A tyrosine stands in a loop near the N-terminus of our target, an X8 domain-containing protein from Dendrobium. Its side chain offers a binder two kinds of chemistry: a flat ring to pack against and a hydroxyl for hydrogen bonding.

The target sequence: MLQAKRWCIAYPGANPGNLQNDINNICSSIDCSSIQPGGSCYQPNDLVSHASVVFNLYYKAHSSQPSACNFGGDAMFSLSDPCKDQFSVTL

The binder is a nanobody (VHH) of 120 residues, starting from: QVQLQESGGGLVQAGGSLRLSCAASGSKISESSMGWYRQAPGKQRELVAAIINVDMTNYANSVKGRFTISRDNAANTVYLQMNSLKPEDTAVYYCNVLEFVELPRLRMYWGQGTQVTVSS

The two are predicted to dock like this:
């Protein structure tokens, strides 16, 4: 049986300041140009969406190991690509 | 559709314990991320504890070692066991569920809150 493909996204309930710190920390060592203006994952322009793309970049860069999708409780798994599938949260 | 009802709050002396419950209806919580949040007067709502990815648990630093989140899937209920309570734990506690509604949409559902007051 093939394993379902999964992505690492931001936990929308996480504290926003923690998400911003996570982005800053990851993007100091990984190319995050895709969430910058003009980047392919810039829209939608909101914190949860950008953190999700960044978390997934980190996750993939670490061989998609489950432990790489944690960020102190700021991350969760998804069955949808945070960039290509127009991931969104409705409050 | 999804409704969350918190219970178990009240007045307790410092050093005491309370167990909060959050019963869910309209959704199965076994496949959802669940969290407890709190908001004290004049402060922003903050995450206290969450169950993420079925079995990951994450706690705010201020409650680590004192609070435990757990889930009973058969009862469709999430709990927060709060031990060694301190006056600074005084707040309205809300439970939250994050659920996929339609692919790829996520929706957050909130309870109405339960007051916890810790006297010195």
């Amino acid at each position: 049986m093939l394993q379902a493909k999964r992505w690492c996204i931001a936990y929308p309930g996480a504290n926003p300041g923690n998400l911003q710190n996570d982005i800053n920390n990851i993007c100091s060592s990984i190319d995050c140009s895709s969430i910058q203006p003009g980047g392919s994952c810039y829209q939608p322009n909101d914190l949860v969406s950008h953190a999700s793309v960044v978390f997934n970049l980190y996750y993939k860069a670490h061989s998609s190991q489950p432990s790489a999708c944690n960020f102190g409780g700021d991350a969760m798994f998804s069955l949808s690509d945070p960039c290509k599938d127009q991931f969104s949260v409705t409050l | 559709q999804v409704q969350l009802q918190e219970s178990g709050g009240g007045l307790v002396q410092a050093g005491g314990s309370l167990r909060l419950s959050c019963a869910a209806s309209g959704s199965k919580i076994s496949e959802s991320s669940m969290g407890w949040y709190r908001q004290a007067p004049g402060k922003q709502r903050e995450l206290v504890a969450a169950i993420i990815n079925v079995d990951m648990t994450n706690y705010a630093n201020s409650v680590k070692g004192r609070f435990t989140i757990s889930r009973d899937n058969a009862a469709n209920t999430v709990y927060l066991q709060m031990n060694s309570l301190k006056p600074e734990d005084t707040a309205v506690y809300y439970c939250n569920v994050l659920e996929f509604v339609e692919l790829p949409r996520l929706r957050m559902y909130w309870g109405q809150g339960t007051q916890v007051t810790v006297s010195s």

Every structure and binding outcome here comes from prediction, not from experiment. Residues are numbered sequentially along each chain, not by an antibody scheme. A script chooses the edits, always in the binder, and each mutant is built on and compared with the best design so far, the incumbent. The first incumbent is the starting design, for which no reliable binding pose is found.

## Mutant 1: P104S

The binder with P104S is predicted to be a far stronger hit than the incumbent. With proline at this CDR3 position, there is no dependable interface to describe. With serine, the binder docks: its Ser104 packs against the target's Phe87 and forms a backbone-to-backbone hydrogen bond with the target's Ser88, which lies in a strand.

Proline restricts the backbone and has no amide hydrogen to donate. Removing it plausibly frees CDR3 to lie alongside that strand. P104S is carried forward.

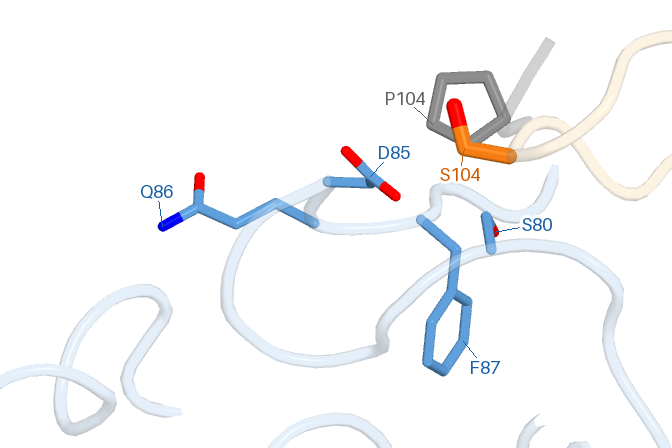
P104S near target Ser80, Gln86 and Phe87, with the old side chain in gray, the new one in orange and target residues in blue. These views use one predicted model apiece and draw its polar contacts as dashes; the text counts only contacts that most of the models share.

## Mutant 2: N53W+R105N+L106W

Carrying N53W+R105N+L106W, the binder is severely impaired in predicted binding and no longer docks convincingly. In the incumbent, Asn53 of CDR2 packs on the target's Met76 and Phe77 and hydrogen-bonds to the Phe77 backbone. In CDR3, Arg105 only grazes target Ser88, while Leu106 packs on target Pro12 and Val89 and pairs its backbone with Ser88 and Thr90.

Two bulky tryptophans thus replace well-engaged residues. Crowding is a reasonable guess, but we cannot assign it to either. The incumbent stays.

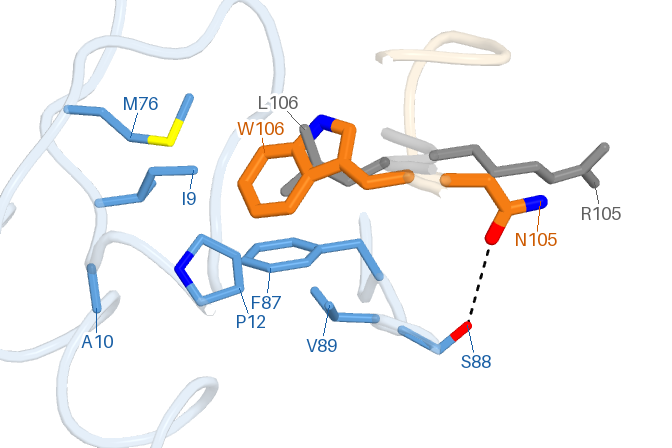
L106W and R105N beside target Pro12, Phe87, Ser88 and Val89.

## Mutant 3: I52V+N53L+R105S

I52V+N53L+R105S appears strongly detrimental to modelled binding, leaving no trustworthy pose. The binder's Ile52, in CDR2, normally rests against the target's Tyr11, our opening tyrosine, and against Gly73 and Met76. Valine is one carbon shorter and may fill that space less well. Leucine at 53 is close to asparagine in shape but cannot make its side-chain hydrogen bond, while R105S alters a marginal contact. The CDR2 edits are the likelier suspects, and all three are dropped.

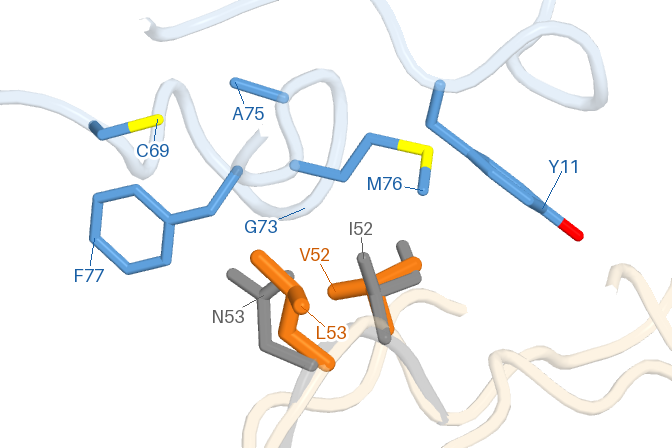
I52V and N53L, laid onto the incumbent's pose, with target Tyr11, Gly73, Met76 and Phe77.

## Mutant 4: N53R+L98I

Carrying N53R+L98I, the binder is expected to attach much less firmly, and its placement becomes uncertain. Arginine can donate hydrogen bonds, but it is far longer than the Asn53 that reaches the target's Phe77 backbone. The binder's Leu98, in CDR3, packs on target Tyr11, Pro12 and Met76. Isoleucine is just as hydrophobic but branches nearer the backbone, which could spoil that fit. Either edit may be responsible, and neither is kept.

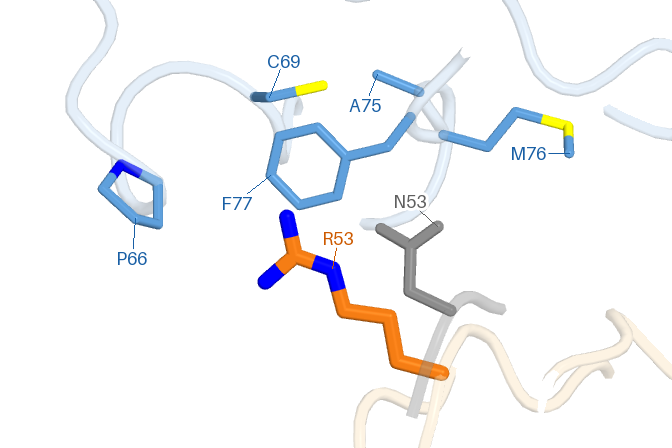
N53R, superimposed on the incumbent's pose, near target Cys69, Met76 and Phe77.

## Mutant 5: S33K+A50G+T57V

S33K+A50G+T57V against the incumbent: a large predicted advantage to the incumbent, since the mutant finds no settled position. In the incumbent, Ser33 of CDR1 brushes the target's Tyr11 and Met76. In CDR2, Ala50 packs on Tyr11, and Thr57 lightly touches target Gly72 and Gly73.

A light contact does not guarantee spare room. Lysine may push a long, charged chain into a hydrophobic patch, while glycine removes the methyl group that meets Tyr11. The effects cannot be separated, and the set is discarded.

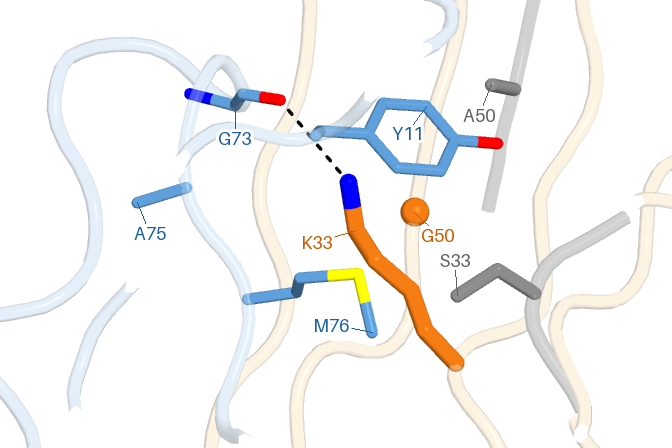
S33K and A50G around target Tyr11, Gly73 and Met76.

## Mutant 6: L106Y

The binder with L106Y is computed to be a hit comparable to the incumbent. Its backbone hydrogen bonds with target Ser88 and Thr90 survive, while the side chain trades Pro12 and Val89 for the target's Ile9, Met76 and Phe87.

Elsewhere, the binder's framework Tyr37 gains a hydrogen bond to the backbone of target Gly13, and its Met56 shifts from target Asn70 to Phe77. Its Phe100 loses contact with target Met76 and Ser78. Gains and losses seem to cancel. Position 106 can accommodate a ring, but the incumbent keeps leucine.

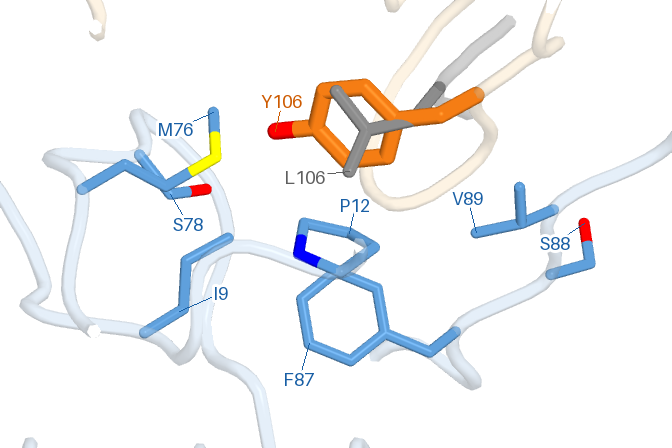
L106Y among target Ile9, Pro12, Met76, Phe87 and Val89.

## Mutant 7: R105S

Carrying R105S, the binder is essentially unchanged in predicted binding. Serine, like arginine before it, makes only glancing contact with target Ser88, so the positive charge seems dispensable. This single edit also helps us read mutant 3, pointing its loss toward I52V, N53L or both. The incumbent retains Arg105.

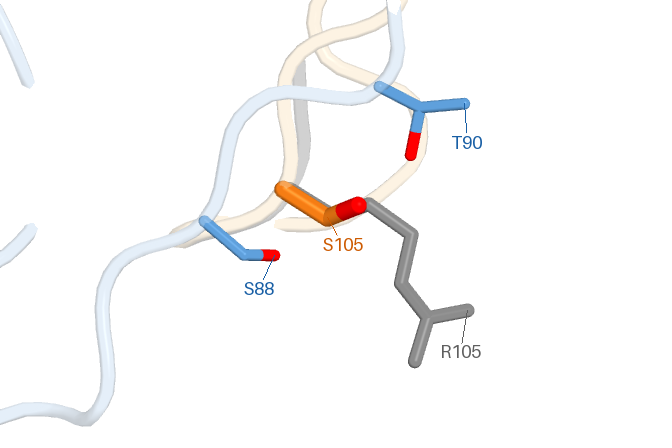
R105S next to target Ser88 and Thr90.

## Mutant 8: N53I+S104P

N53I+S104P appears highly detrimental to predicted binding, and no credible complex forms. Isoleucine cannot supply the hydrogen bond from binder Asn53 to the target's Phe77 backbone. Proline replaces the serine that contacts target Phe87 and Ser88, restoring the CDR3 of the starting design. That reversal could explain the whole result, so we learn little about position 53. Both edits are set aside.

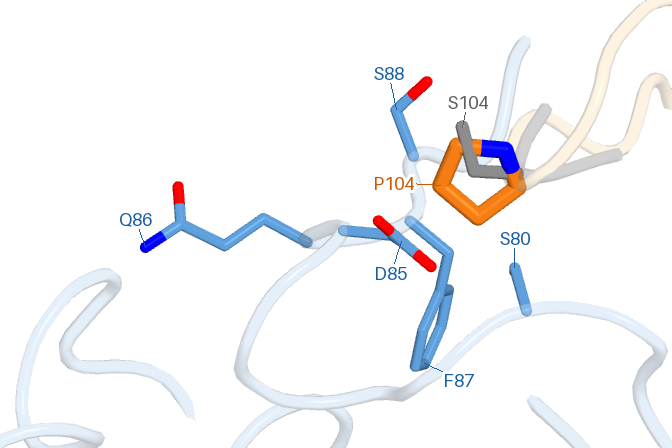
S104P, placed on the incumbent's pose, near target Gln86, Phe87 and Ser88.

## Mutant 9: L106T+R107S

Carrying L106T+R107S, the binder is predicted to hold on far less firmly, with no well-defined pose. Both edits shorten CDR3 side chains along the target strand. Leucine and tyrosine at 106 each reach hydrophobic target residues, which the small, polar threonine would cover poorly. Serine at 107 probably gives up the packing of arginine against target Thr90. Lost packing is a plausible cause, though its division between the edits is unknown. The incumbent stands.

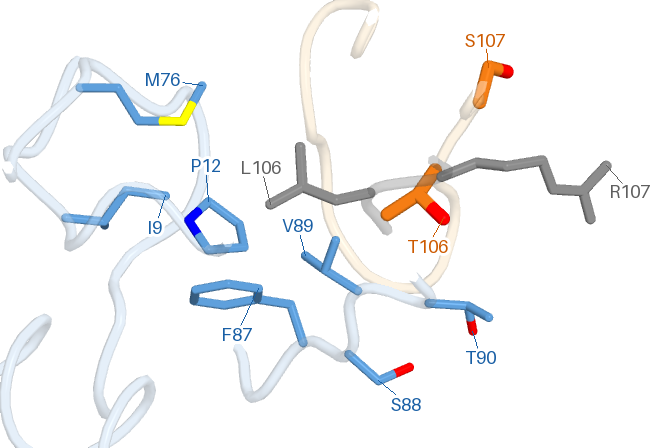
L106T and R107S along target Ser88, Val89 and Thr90, with Pro12 nearby.

## Mutant 10: N58A

N58A against the incumbent: the computed advantage lies heavily with the incumbent, and the mutant cannot be placed with confidence. The binder's Asn58, in CDR2, packs on target Gly73 and hydrogen-bonds to both the Gly73 backbone and Asp74. Alanine has neither the reach nor the amide for this. Because the edit comes alone, it is direct evidence that the modelled interface depends on this side chain, probably as a polar anchor. Asn58 stays.

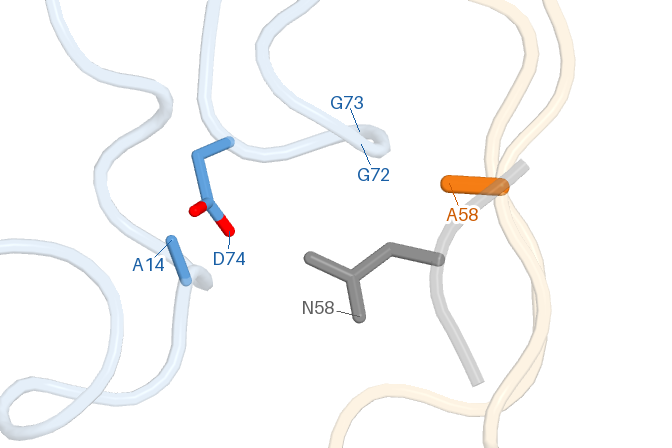
N58A facing target Gly72, Gly73 and Asp74.

## Mutant 11: S33Y+F100T

The binder with S33Y+F100T is expected to be a much weaker hit, lacking any reliable docking. Tyrosine adds a large ring where the binder's Ser33 just meets target Tyr11 and Met76. Threonine removes one in CDR3, where Phe100 covers target Met76 and Ser78. Crowding at one position and a gap at the other are both possible. Neither edit is adopted.

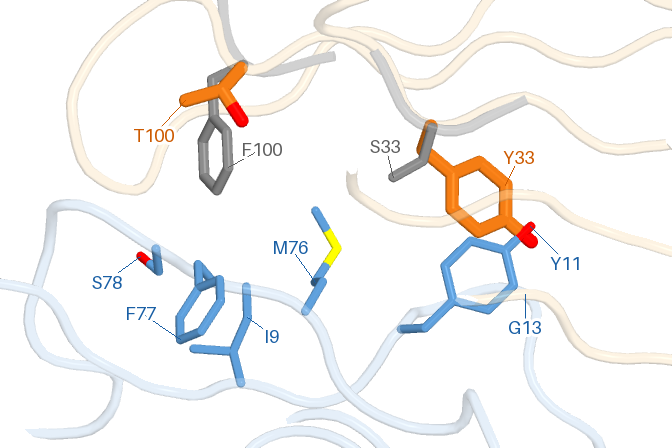
S33Y and F100T, overlaid on the incumbent's pose, around target Tyr11, Met76 and Ser78.

## Mutant 12: I52T+F100L+R107K

Carrying I52T+F100L+R107K, the binder is greatly impaired in modelled binding, and the pose is lost. These edits look mild, but each trims a contact residue. Threonine puts a hydroxyl where Ile52 meets target Tyr11 and Met76, leucine lacks the flat face that Phe100 presents to Met76 and Ser78, and lysine keeps the charge but changes the shape against Thr90. Small losses may add up, or one may dominate. The incumbent is retained.

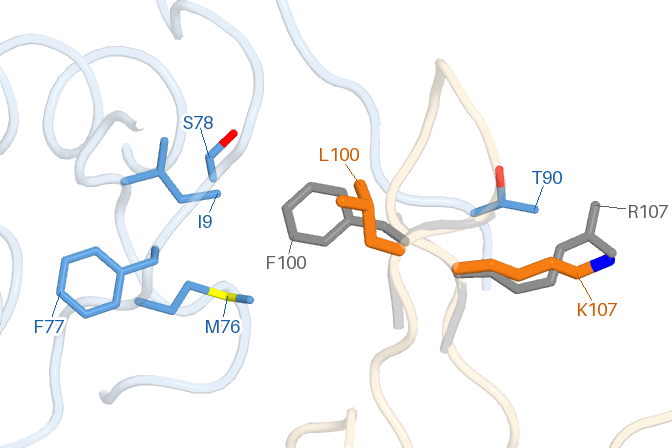
F100L and R107K, mapped onto the incumbent's pose, with target Met76, Ser78 and Thr90.

## Mutant 13: N58Q+M108N

N58Q+M108N appears very damaging to predicted binding, with no convincing placement on the target. Glutamine keeps the amide of Asn58 but extends it by one carbon, which may misalign it with target Gly73 and Asp74. In CDR3, Met108 packs on target Pro12 and Leu91 and makes a backbone hydrogen bond with Thr90, and asparagine would bring a polar group to that hydrophobic spot. Position 58 is already known to be sensitive, but neither edit is isolated here. Both are dropped.

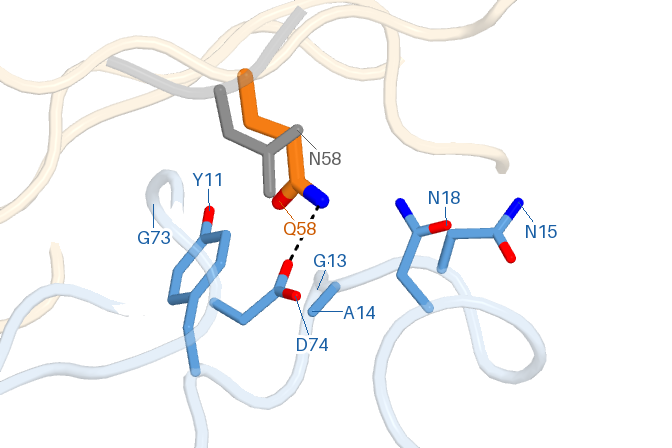
N58Q near target Tyr11, Ala14, Gly73 and Asp74.

## Mutant 14: L103S+R105S+M108G

Carrying L103S+R105S+M108G, the binder is predicted to attach far more firmly. Ser103, like the leucine it replaces in CDR3, packs on target Leu79 and hydrogen-bonds through its backbone to Ser80. Ser105 now forms a hydrogen bond with target Ser88. Gly108 gives up methionine's packing on Pro12 and Leu91 but keeps the backbone bond to Thr90.

Other binder residues gain packing: Tyr37 on target Leu91, Phe100 on Leu79, and Leu106 on Met76. Meanwhile, Ser104 loses its packing on Phe87, and Arg107 eases away from Thr90. Smaller side chains may let CDR3 settle more closely. R105S alone made no difference, so the gain presumably needs at least one of the other edits. All three enter the new incumbent.

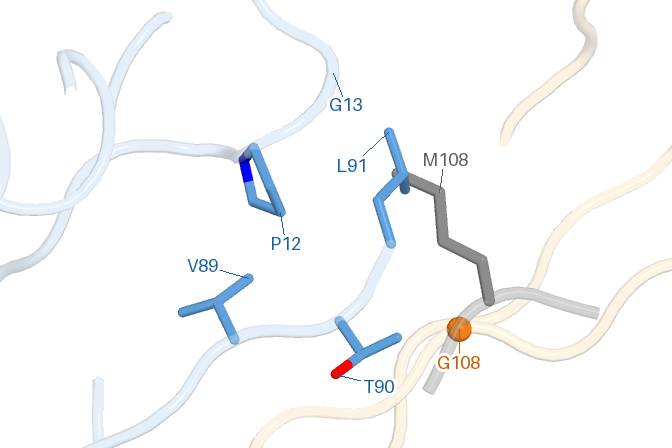
M108G beside target Pro12, Thr90 and Leu91.

## Mutant 15: G35M+S105N+L106M

G35M+S105N+L106M against the incumbent: a wide predicted margin for the incumbent, as the mutant has no dependable pose. The binder's Gly35, in CDR1, lies just within reach of target Tyr11, so methionine may collide with the ring. Asparagine could disturb the hydrogen bond from Ser105 to target Ser88. Leu106 now packs on target Pro12, Met76, Phe87 and Val89, and methionine may fit differently, although tyrosine was tolerated earlier. The cause remains open, and the edits are rejected.

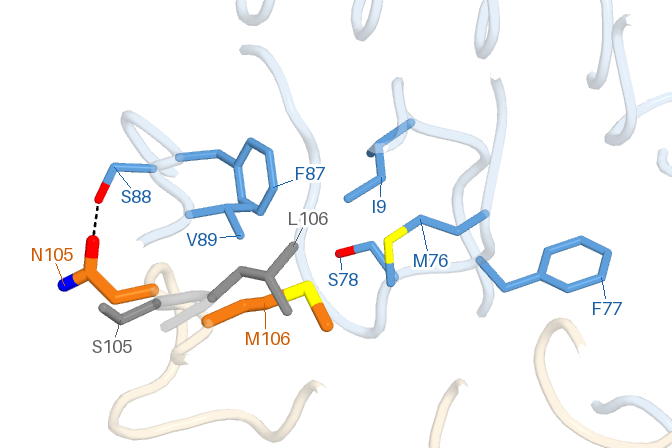
L106M and S105N near target Met76, Phe87, Ser88 and Val89.

## Mutant 16: S104G+R107M

The binder with S104G+R107M is computed to be a stronger hit than the incumbent. Position 104 exchanges its backbone hydrogen bond with target Ser88 for one with Ser80. Met107 packs on target Thr90, which arginine was only skimming. The binder's Ser105 adds packing on Ser88 and hydrogen bonds to the backbones of target Gln86 and Ser88, while Ser103 loses its packing on Leu79.

Glycine's flexibility may let the loop turn more comfortably, and methionine suits the methyl group of threonine. The credit belongs to the pair, and both are kept.

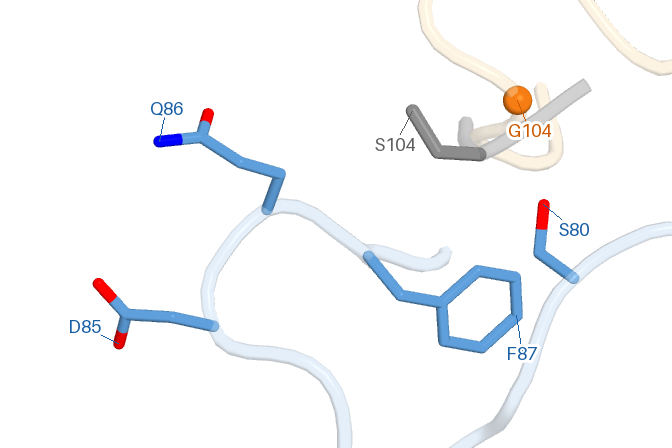
S104G near target Ser80, Asp85, Gln86 and Phe87.

## What the target wants

The best design is mutant 16, which differs from the start by L103S+P104G+R105S+R107M+M108G, all in CDR3. It has a confidently modelled interface and is predicted to bind far better than the starting design.

Its sequence: QVQLQESGGGLVQAGGSLRLSCAASGSKISESSMGWYRQAPGKQRELVAAIINVDMTNYANSVKGRFTISRDNAANTVYLQMNSLKPEDTAVYYCNVLEFVESGSLMGYWGQGTQVTVSS

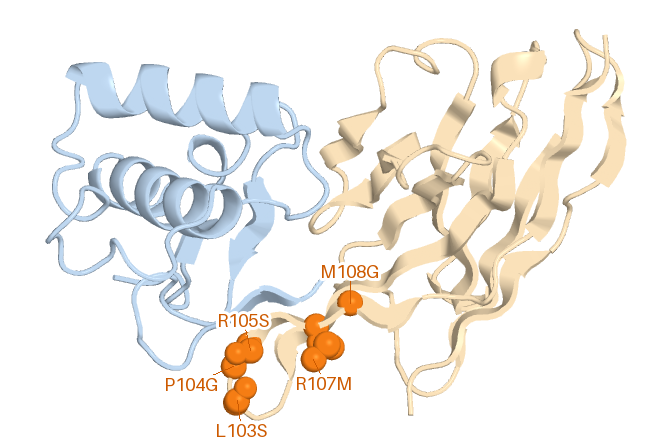
The final complex, with the target in pale blue, the binder in pale orange and side chains that differ from the start as orange spheres.

The predictions favor a hydrophobic surround for the target's Tyr11, Pro12 and Met76. The binder's Leu47, Ala50, Ile52 and Leu98 pack on the tyrosine, and Tyr37 hydrogen-bonds to it. Ile52, Leu98, Phe100 and Leu106 cover Met76, while Tyr37, Leu98 and Trp110 meet the target's Leu91. At position 106, tyrosine does about as well as leucine in the one background tested.

Beside this patch, they favor short amides in CDR2: Asn58 for the target's Gly73 backbone and Asn53 for its Phe77 backbone. Only Asn58 is tested by a single edit, so the case for Asn53 is less direct.

Along the target's Ser88 to Thr90 strand, they favor backbone pairing through binder positions 106 and 108. The best arrangement has small residues at 103, 104, 105 and 108, with serine hydrogen-bonding at 105 and methionine packing at 107.

The clearest things to avoid are proline at 104 and loss of the asparagine side chain at 58. On the weaker evidence of combined edits, the predictions also discourage bulk at 33 and 35, near the target's Tyr11, and smaller or more polar side chains at 52, 100 and 106.